# Tuning a minibinder against a DUF1885 domain-containing protein

The target is a DUF1885 domain-containing protein from Bacillaceae, and the binder is an 82-residue helical miniprotein.

Target sequence: MSLRSYIRLQNQTISIEEVQKMIDDYRQSVQKTGKQLDYSYEEKAFPYSIFTPENQGSGECLYLSSKDPDYHLIRIGIGEEPIPGMKGDLSPYIEISLERNSTFADKGKANELAKYMAKKKQGDLQLFNGRIMHFHK

Starting binder: NDDDDMFFLGFVTDAPLRALDRNKNYSEEEIELADQIVDLMAEGDRPDEVIAALSELLDYASEEGERNIITQVIEFIKALAQ

Predicted complex (target, then binder):
């Protein structure tokens, strides 16, 4: 089973700060929706705390971890890859990673967050199962 | 709102997934099925699309444990989509 999902951004740039902003926006949106549907879901709507590794001054990734035993860890980072047929040019991507002990609930939240960010950036989302969803028009 | 529909699926279907994670007696087949369910939920944009995909999966499931897992997820989505 693949533990990685990718959002390919084509001609756009991305910074870890912009990713952090999208995650914050996602959190606010799902917490509002959770309250509207059922107050018991508000607390589960975004059960993670967000951490940045201290040993990387620029912050190449974010960790979403939880004290709730139903969740464990999601890692979100950025990278670049060569564009096929365009030597020297790099295309940025967002990488969403799970750990071996990440839960199905983690995978569900990771998928939802990945779709949110892909829609915001009008990117191509490669799901954990390898299928591609397109969010551009 | 299309954005609200997208968040609805991920947010409100976590409860069945959390229940699946707590069940330590799942067979290898049931674990694989749970993984398929998560993938189907991610591929859908609307509750009716996810319900349709899960209903098709249910039609081919022969084991009672597997059928119960799929049915519980479908009913949970239906109850929250009202």

Two binder helices cover the site. Helix 1 runs from the target's Tyr26, Leu37 and Tyr116 toward its Asp70 and Tyr71. Helix 2 faces the target's Lys107, Asn111 and Arg131, and both helices touch target Phe104.

All structures and binding effects here are computed estimates that would need confirming by experiment. Each mutant carries two substitutions, so neither can be judged alone. It is compared with the template, the best design so far, which stays in place unless a mutant beats it.

## Arg18 to Ile and Ala42 to Ile

Against the template, Arg18 to Ile with Ala42 to Ile is predicted to lose on binding by a wide margin. In helix 1, Arg18 forms a salt bridge with target Asp70, which uncharged Ile cannot replace. In helix 2, Ile42 extends alanine's packing on target Asn111 to Glu112, Lys115 and Leu127, but the extra contact may amount to crowding.

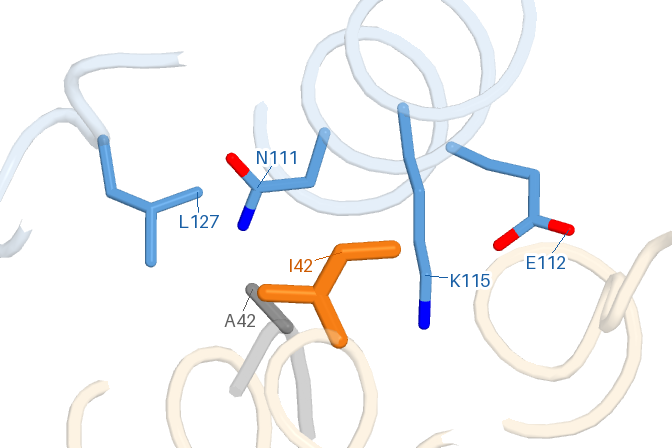
Ala42 to Ile beside target Asn111, Glu112, Lys115 and Leu127, with the old side chain gray, the new one orange and target residues blue. Each close-up shows one of several predicted models, with close polar atoms joined by dashes; only those that persist from model to model count as bonds in the text.

## Leu9 to Phe and Leu17 to Ile

With Leu9 to Phe and Leu17 to Ile, predicted binding weakens. Phe9 rests on target Glu112, which leucine only grazed, and Ile17 keeps target Phe104 while adding Tyr71 and Ala105. These gains do not explain the decline, though β-branched Ile is generally less comfortable in a helix than Leu.

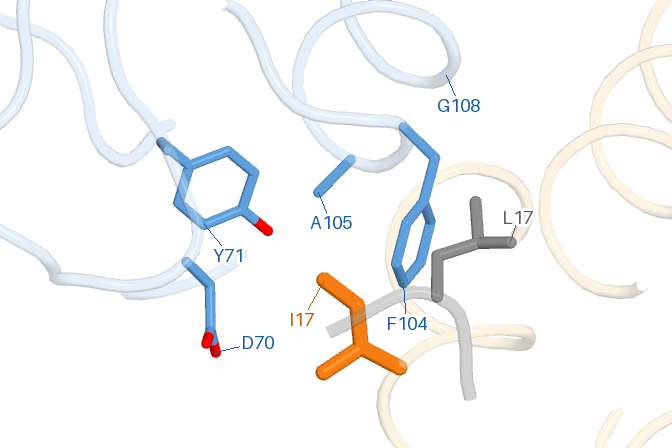
Leu17 to Ile near target Tyr71, Phe104 and Ala105.

## Phe11 to Met and Asp21 to Trp

The sequence containing Phe11 to Met and Asp21 to Trp is predicted to bind more loosely. Both lie in helix 1. The Phe11 ring covers target Gly34, Leu37, Tyr41 and Ala45, a patch that Met leaves. Asp21 hydrogen-bonds to the backbone of target Phe104 and Ala105, whereas Trp only leans on them.

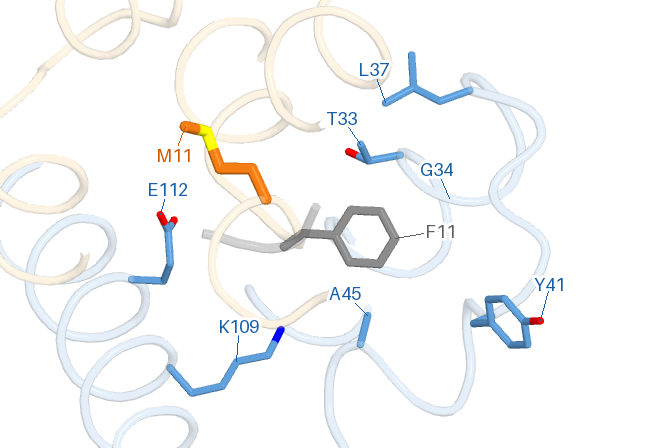
Phe11 to Met with target Gly34, Leu37, Tyr41, Ala45 and Glu112.

## Ala34 to Met and Glu43 to Asp

According to the structural model, Ala34 to Met with Glu43 to Asp decreases binding. Met34, in helix 2, finds no partner beyond the target Phe104 that alanine already touches. Asp43 keeps the salt bridge to target Arg131 but loses the packing there and the hydrogen bond to target Asn129, probably because it is one carbon shorter.

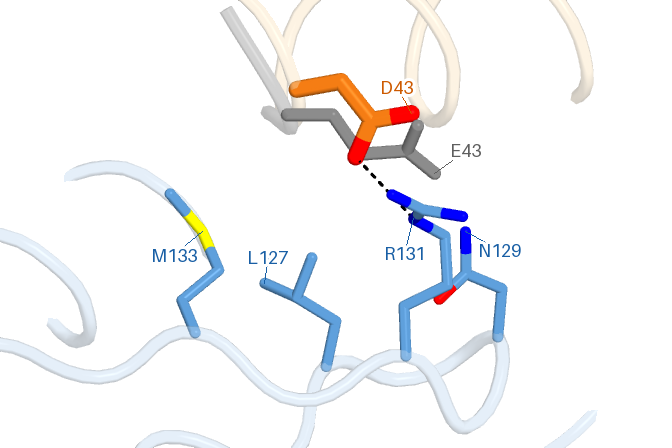
Glu43 to Asp beside target Asn129 and Arg131.

## Ala42 to Met and Phe76 to Leu

Computed affinity following Ala42 to Met and Phe76 to Leu turns out much lower. Met42 adds packing on target Lys115, while binder Asp14 loses its hydrogen bond to target Tyr71 and binder Asp39 its salt bridge to target Lys107. Bulk at 42 may disturb how the binder sits. Position 76, in helix 4, has no steady target contact but could affect the fold.

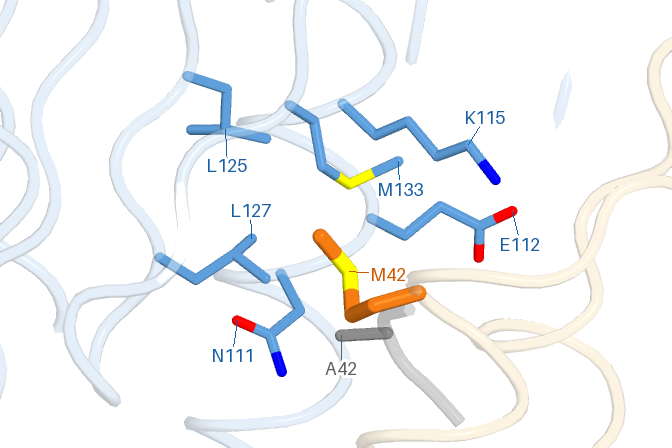
Ala42 to Met near target Asn111, Lys115 and Leu127.

## Asp14 to Glu and Asp21 to Ile

Set against the template, Asp14 to Glu with Asp21 to Ile is predicted to bind less well. Glu14 retains the charge but drops aspartate's hydrogen bond to target Tyr71, suggesting that length matters here. Ile21 touches target Phe104 but has no polar group to bond with its backbone.

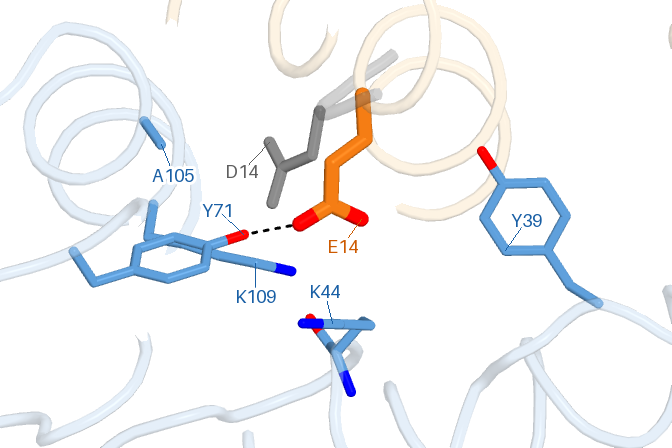
Asp14 to Glu near target Tyr71 and Lys109.

## Asp21 to Ile and Phe76 to Glu

With Asp21 to Ile and Phe76 to Glu, modelled binding weakens. This time Ile21 packs along target Thr103, Phe104 and Ala105, still without hydrogen bonds, and binder Leu17 and Val38 lose touch with Phe104. Glu76 makes no steady target contact, although a charge replacing an aromatic ring could unsettle the binder.

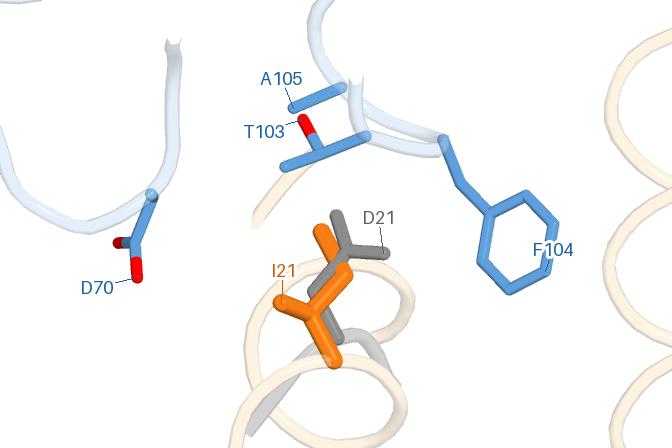
Asp21 to Ile beside target Thr103, Phe104 and Ala105.

## Asp14 to Phe and Glu43 to Trp

The mutant containing Asp14 to Phe and Glu43 to Trp is expected to bind far more loosely. Phe14 trades the hydrogen bond with target Tyr71 for packing on target Lys44. Trp43 spreads over target Leu127, Arg131, Ile132 and Met133 but forfeits glutamate's salt bridge and hydrogen bond. Broader nonpolar contact apparently cannot repay these polar losses.

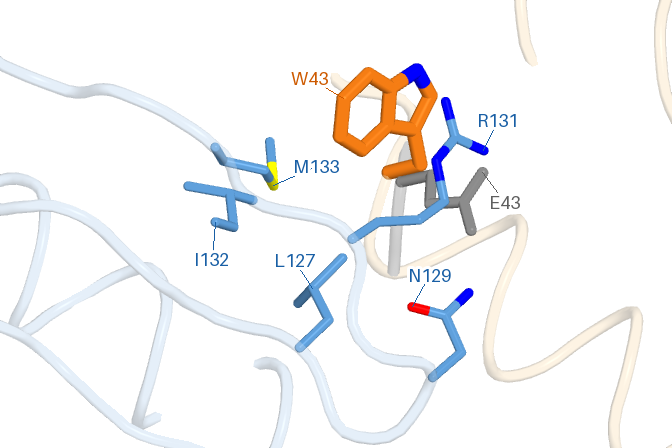
Glu43 to Trp among target Leu127, Asn129, Arg131, Ile132 and Met133.

## Phe7 to Tyr and Glu43 to Asp

In the structural model, Phe7 to Tyr with Glu43 to Asp reduces binding. Phe7, early in helix 1, nestles against target Tyr26, Ser29 and Tyr116. Tyr makes no lasting contact, perhaps because its hydroxyl fits poorly there. Asp43 again holds target Arg131 but misses Asn129.

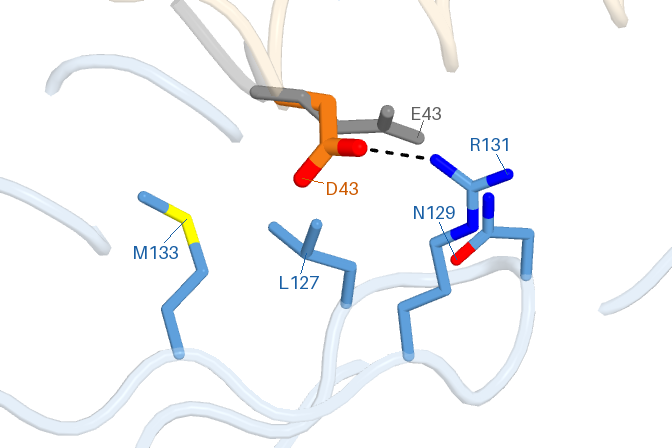
Glu43 to Asp with target Leu127, Asn129, Arg131 and Met133.

## Asp21 to Glu and Asp35 to Pro

Predicted affinity after Asp21 to Glu and Asp35 to Pro comes out much lower. The binder shifts, and Glu21, stripped of aspartate's backbone hydrogen bonds, lies near the like charge of target Asp70. Pro35 keeps target Phe104 but loses Met1 and the salt bridge to Lys107. Proline also lacks the amide hydrogen a helix needs, so it may distort helix 2.

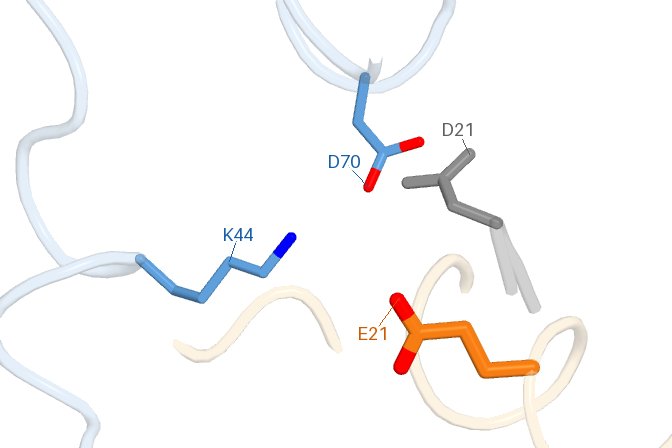
Asp21 to Glu near target Lys44 and Asp70, with the old binder laid onto the new pose.

## Asp21 to Leu and Asp35 to Trp

Against the template, Asp21 to Leu with Asp35 to Trp is expected to lose heavily on binding. The mutant has no reliable placement on the target, so its contacts cannot be read. Removing the acidic anchors on both sides of target Phe104 is a plausible cause.

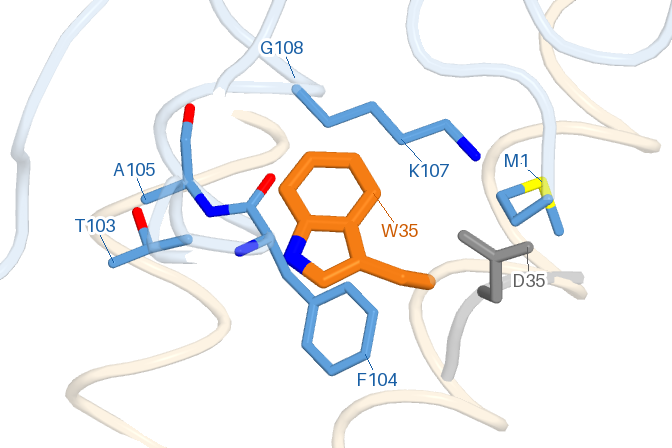
Asp35 to Trp near target Met1, Phe104 and Lys107, with the mutant laid onto the template's pose.

## Asp21 to Ser and Val38 to Leu

With Asp21 to Ser and Val38 to Leu, computed binding weakens. Ser21 is polar but makes no stable target contact, possibly lacking aspartate's reach and charge. Leu38, in helix 2, touches the same target Phe104 and Lys107 as valine, while binder Leu17 and Asp35 slip off Phe104.

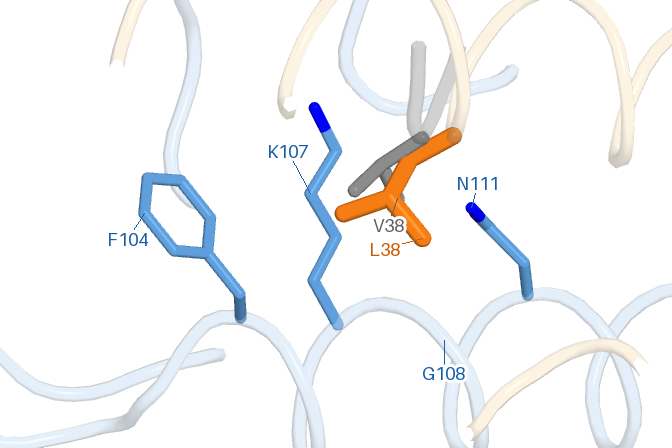
Val38 to Leu beside target Phe104 and Lys107.

## Ile31 to Leu and Asp35 to His

The sequence containing Ile31 to Leu and Asp35 to His is predicted to bind more tightly. In helix 2, Leu31 settles onto target Phe104, which isoleucine only brushed. His35 keeps the packing on target Met1 and Phe104 and replaces the salt bridge to Lys107 with a hydrogen bond. Binder Leu20 also reaches Phe104, so the gain may come from enclosing that ring while preserving a polar link. This mutant becomes the template.

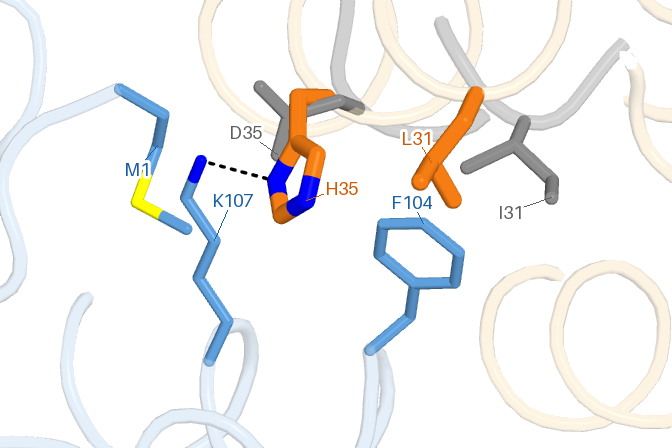
Ile31 to Leu and Asp35 to His around target Met1, Phe104 and Lys107.

## Asp39 to Tyr and Glu43 to Asp

According to the model, Asp39 to Tyr with Glu43 to Asp sharply decreases binding relative to the new template, and no dependable pose emerges. The original acids pair with target Lys107 and Arg131, and both touch Asn129. Removing one charge and shortening the other may leave this end of helix 2 poorly anchored.

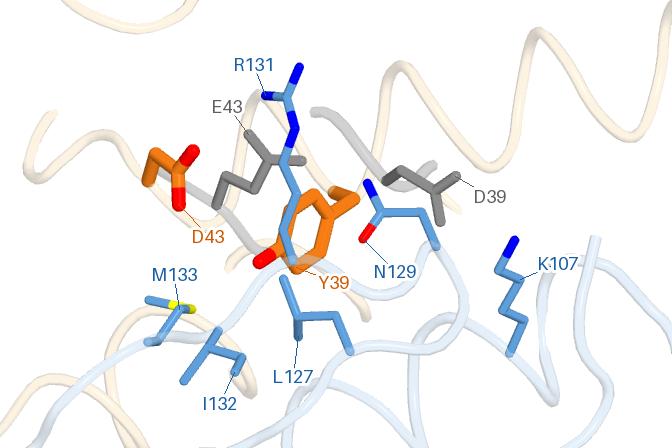
Asp39 to Tyr and Glu43 to Asp near target Lys107, Asn129 and Arg131, with the mutant laid onto the template's pose.

## Phe7 to Trp and His35 to Met

Modelled affinity following Phe7 to Trp and His35 to Met turns out far lower. Trp7, perhaps too large, leaves target Tyr26, Val30 and Tyr116 and merely skims Thr33. Met35 keeps target Phe104 but loses Met1 and the hydrogen bond to Lys107. The binder moves, and its Asp21 lets go of target Thr103 and Phe104.

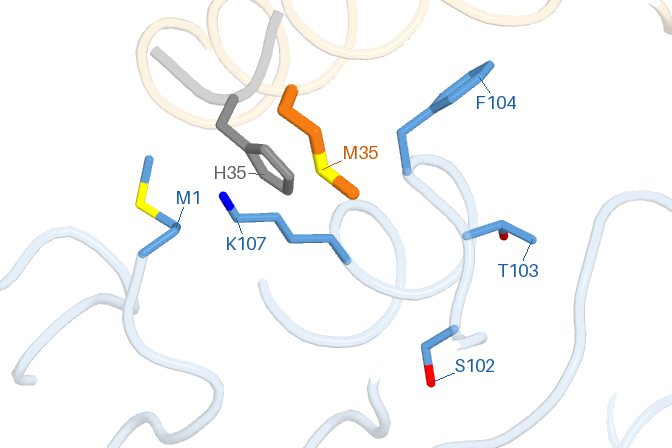
His35 to Met near target Met1, Phe104 and Lys107.

## Asp14 to Asn and Leu17 to Glu

Compared with the template, Asp14 to Asn with Leu17 to Glu is predicted to bind much less well. In a shifted pose, Asn14 turns from target Tyr71 to Glu112. Glu17 takes over the hydrogen bond to Tyr71 but gives up leucine's packing on target Phe104 and Ala105, a nonpolar spot that probably suits a charge poorly.

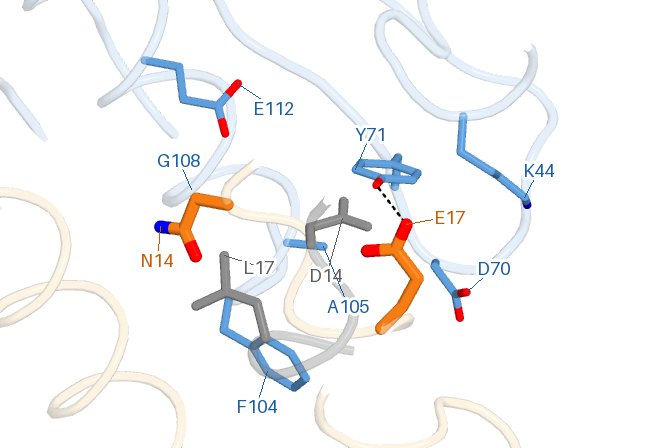
Asp14 to Asn and Leu17 to Glu among target Tyr71, Phe104, Ala105 and Glu112.

## Phe11 to Asn and Leu20 to Tyr

With Phe11 to Asn and Leu20 to Tyr, predicted binding weakens. Phe11 makes only glancing contact in this template, while Asn11 packs on target Leu37 and Tyr41. Tyr20, in helix 1, touches target Phe104 as leucine does. The cost may lie next door, where binder Asp21 loses its hydrogen bond to the Phe104 backbone.

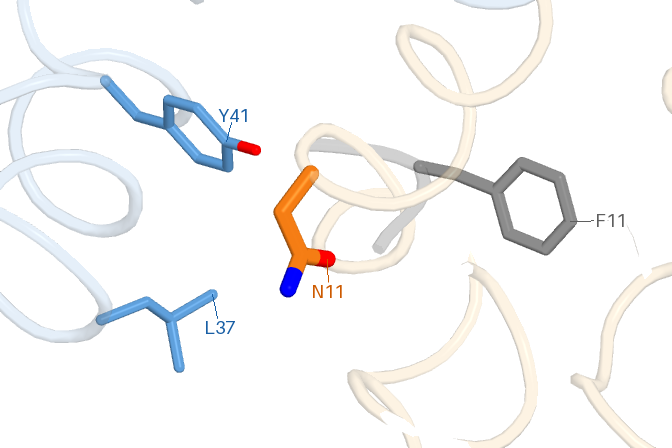
Phe11 to Asn beside target Leu37 and Tyr41, with the old binder laid onto the new pose.

## Arg18 to Asn and Ala42 to Val

The mutant containing Arg18 to Asn and Ala42 to Val is expected to bind much more loosely. Short, neutral Asn18 loses the salt bridge to target Asp70, and Val42 adds packing on target Leu127. The pose shifts, pulling binder Asp21 off target Thr103 and Phe104. Both the lost charge and the added bulk could contribute.

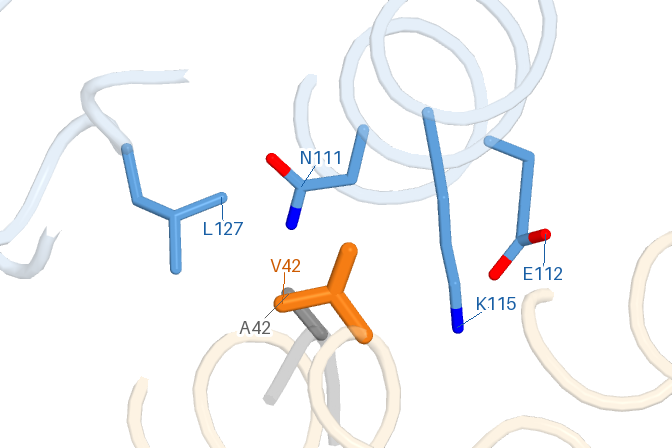
Ala42 to Val near target Asn111, Lys115 and Leu127.

## Phe8 to Thr and Ala42 to Gly

According to the structural model, Phe8 to Thr with Ala42 to Gly increases binding. Thr8, in helix 1, largely gives up the ring's contact with target Leu37. Gly42 drops the packing on target Asn111 but retains the backbone hydrogen bond to Lys115.

Binder Asp2 gains a salt bridge to target Lys119, and binder Met6 and Phe7 pick up target Tyr116 and Thr33, respectively. In exchange, binder Leu20 leaves target Phe104 and binder Asp45 loses a salt bridge to target Lys115. Smaller side chains may let the helices seat better. This mutant becomes the template.

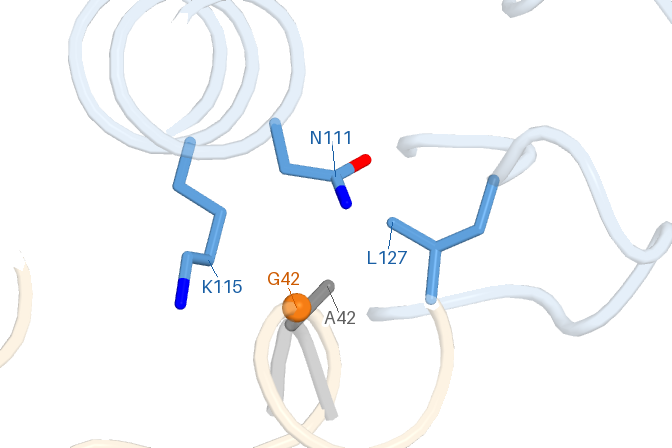
Ala42 to Gly beside target Asn111, Lys115 and Leu127.

## The resulting design

The best design carries Phe8 to Thr, Ile31 to Leu, Asp35 to His and Ala42 to Gly. It is predicted to bind far better than the starting binder, with a confidently modelled interface.

Final binder: NDDDDMFTLGFVTDAPLRALDRNKNYSEEELELAHQIVDLMGEGDRPDEVIAALSELLDYASEEGERNIITQVIEFIKALAQ

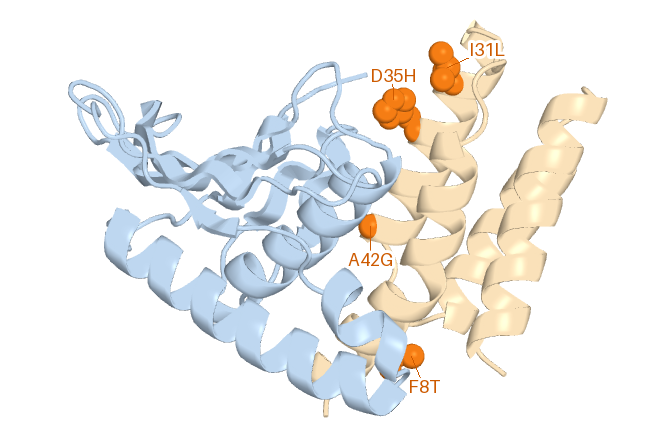
The final complex, with the target pale blue, the binder pale orange and the side chains that differ from the start as orange spheres.

## What this target wants from a binder

The predictions favor a nonpolar collar around target Phe104, formed by binder Leu17, Leu31, Ala34 and Val38. His35 joins that collar and also hydrogen-bonds to target Lys107. Further along the site, they favor keeping binder Phe7 against target Tyr26 and Val30, and binder Phe11 against target Leu37 and Tyr41.

They also favor polar side chains of the right length. Binder Asp21 grips the backbone of target Phe104 and Ala105, bonds that none of its replacements reproduces. Binder Asp14 pairs with target Tyr71 and Lys109, Arg18 with target Asp70, Asp39 with target Lys107, and Glu43 with target Asn129 and Arg131. At position 42, where the binder backbone meets target Lys115, the preference appears to be for the smallest residue.

With the caution that every substitution comes paired with another, the predictions argue against bulk at 42, larger rings at 7, a charge at 17, Pro, Trp or Met at 35, and trading polar anchors for extra hydrophobic surface.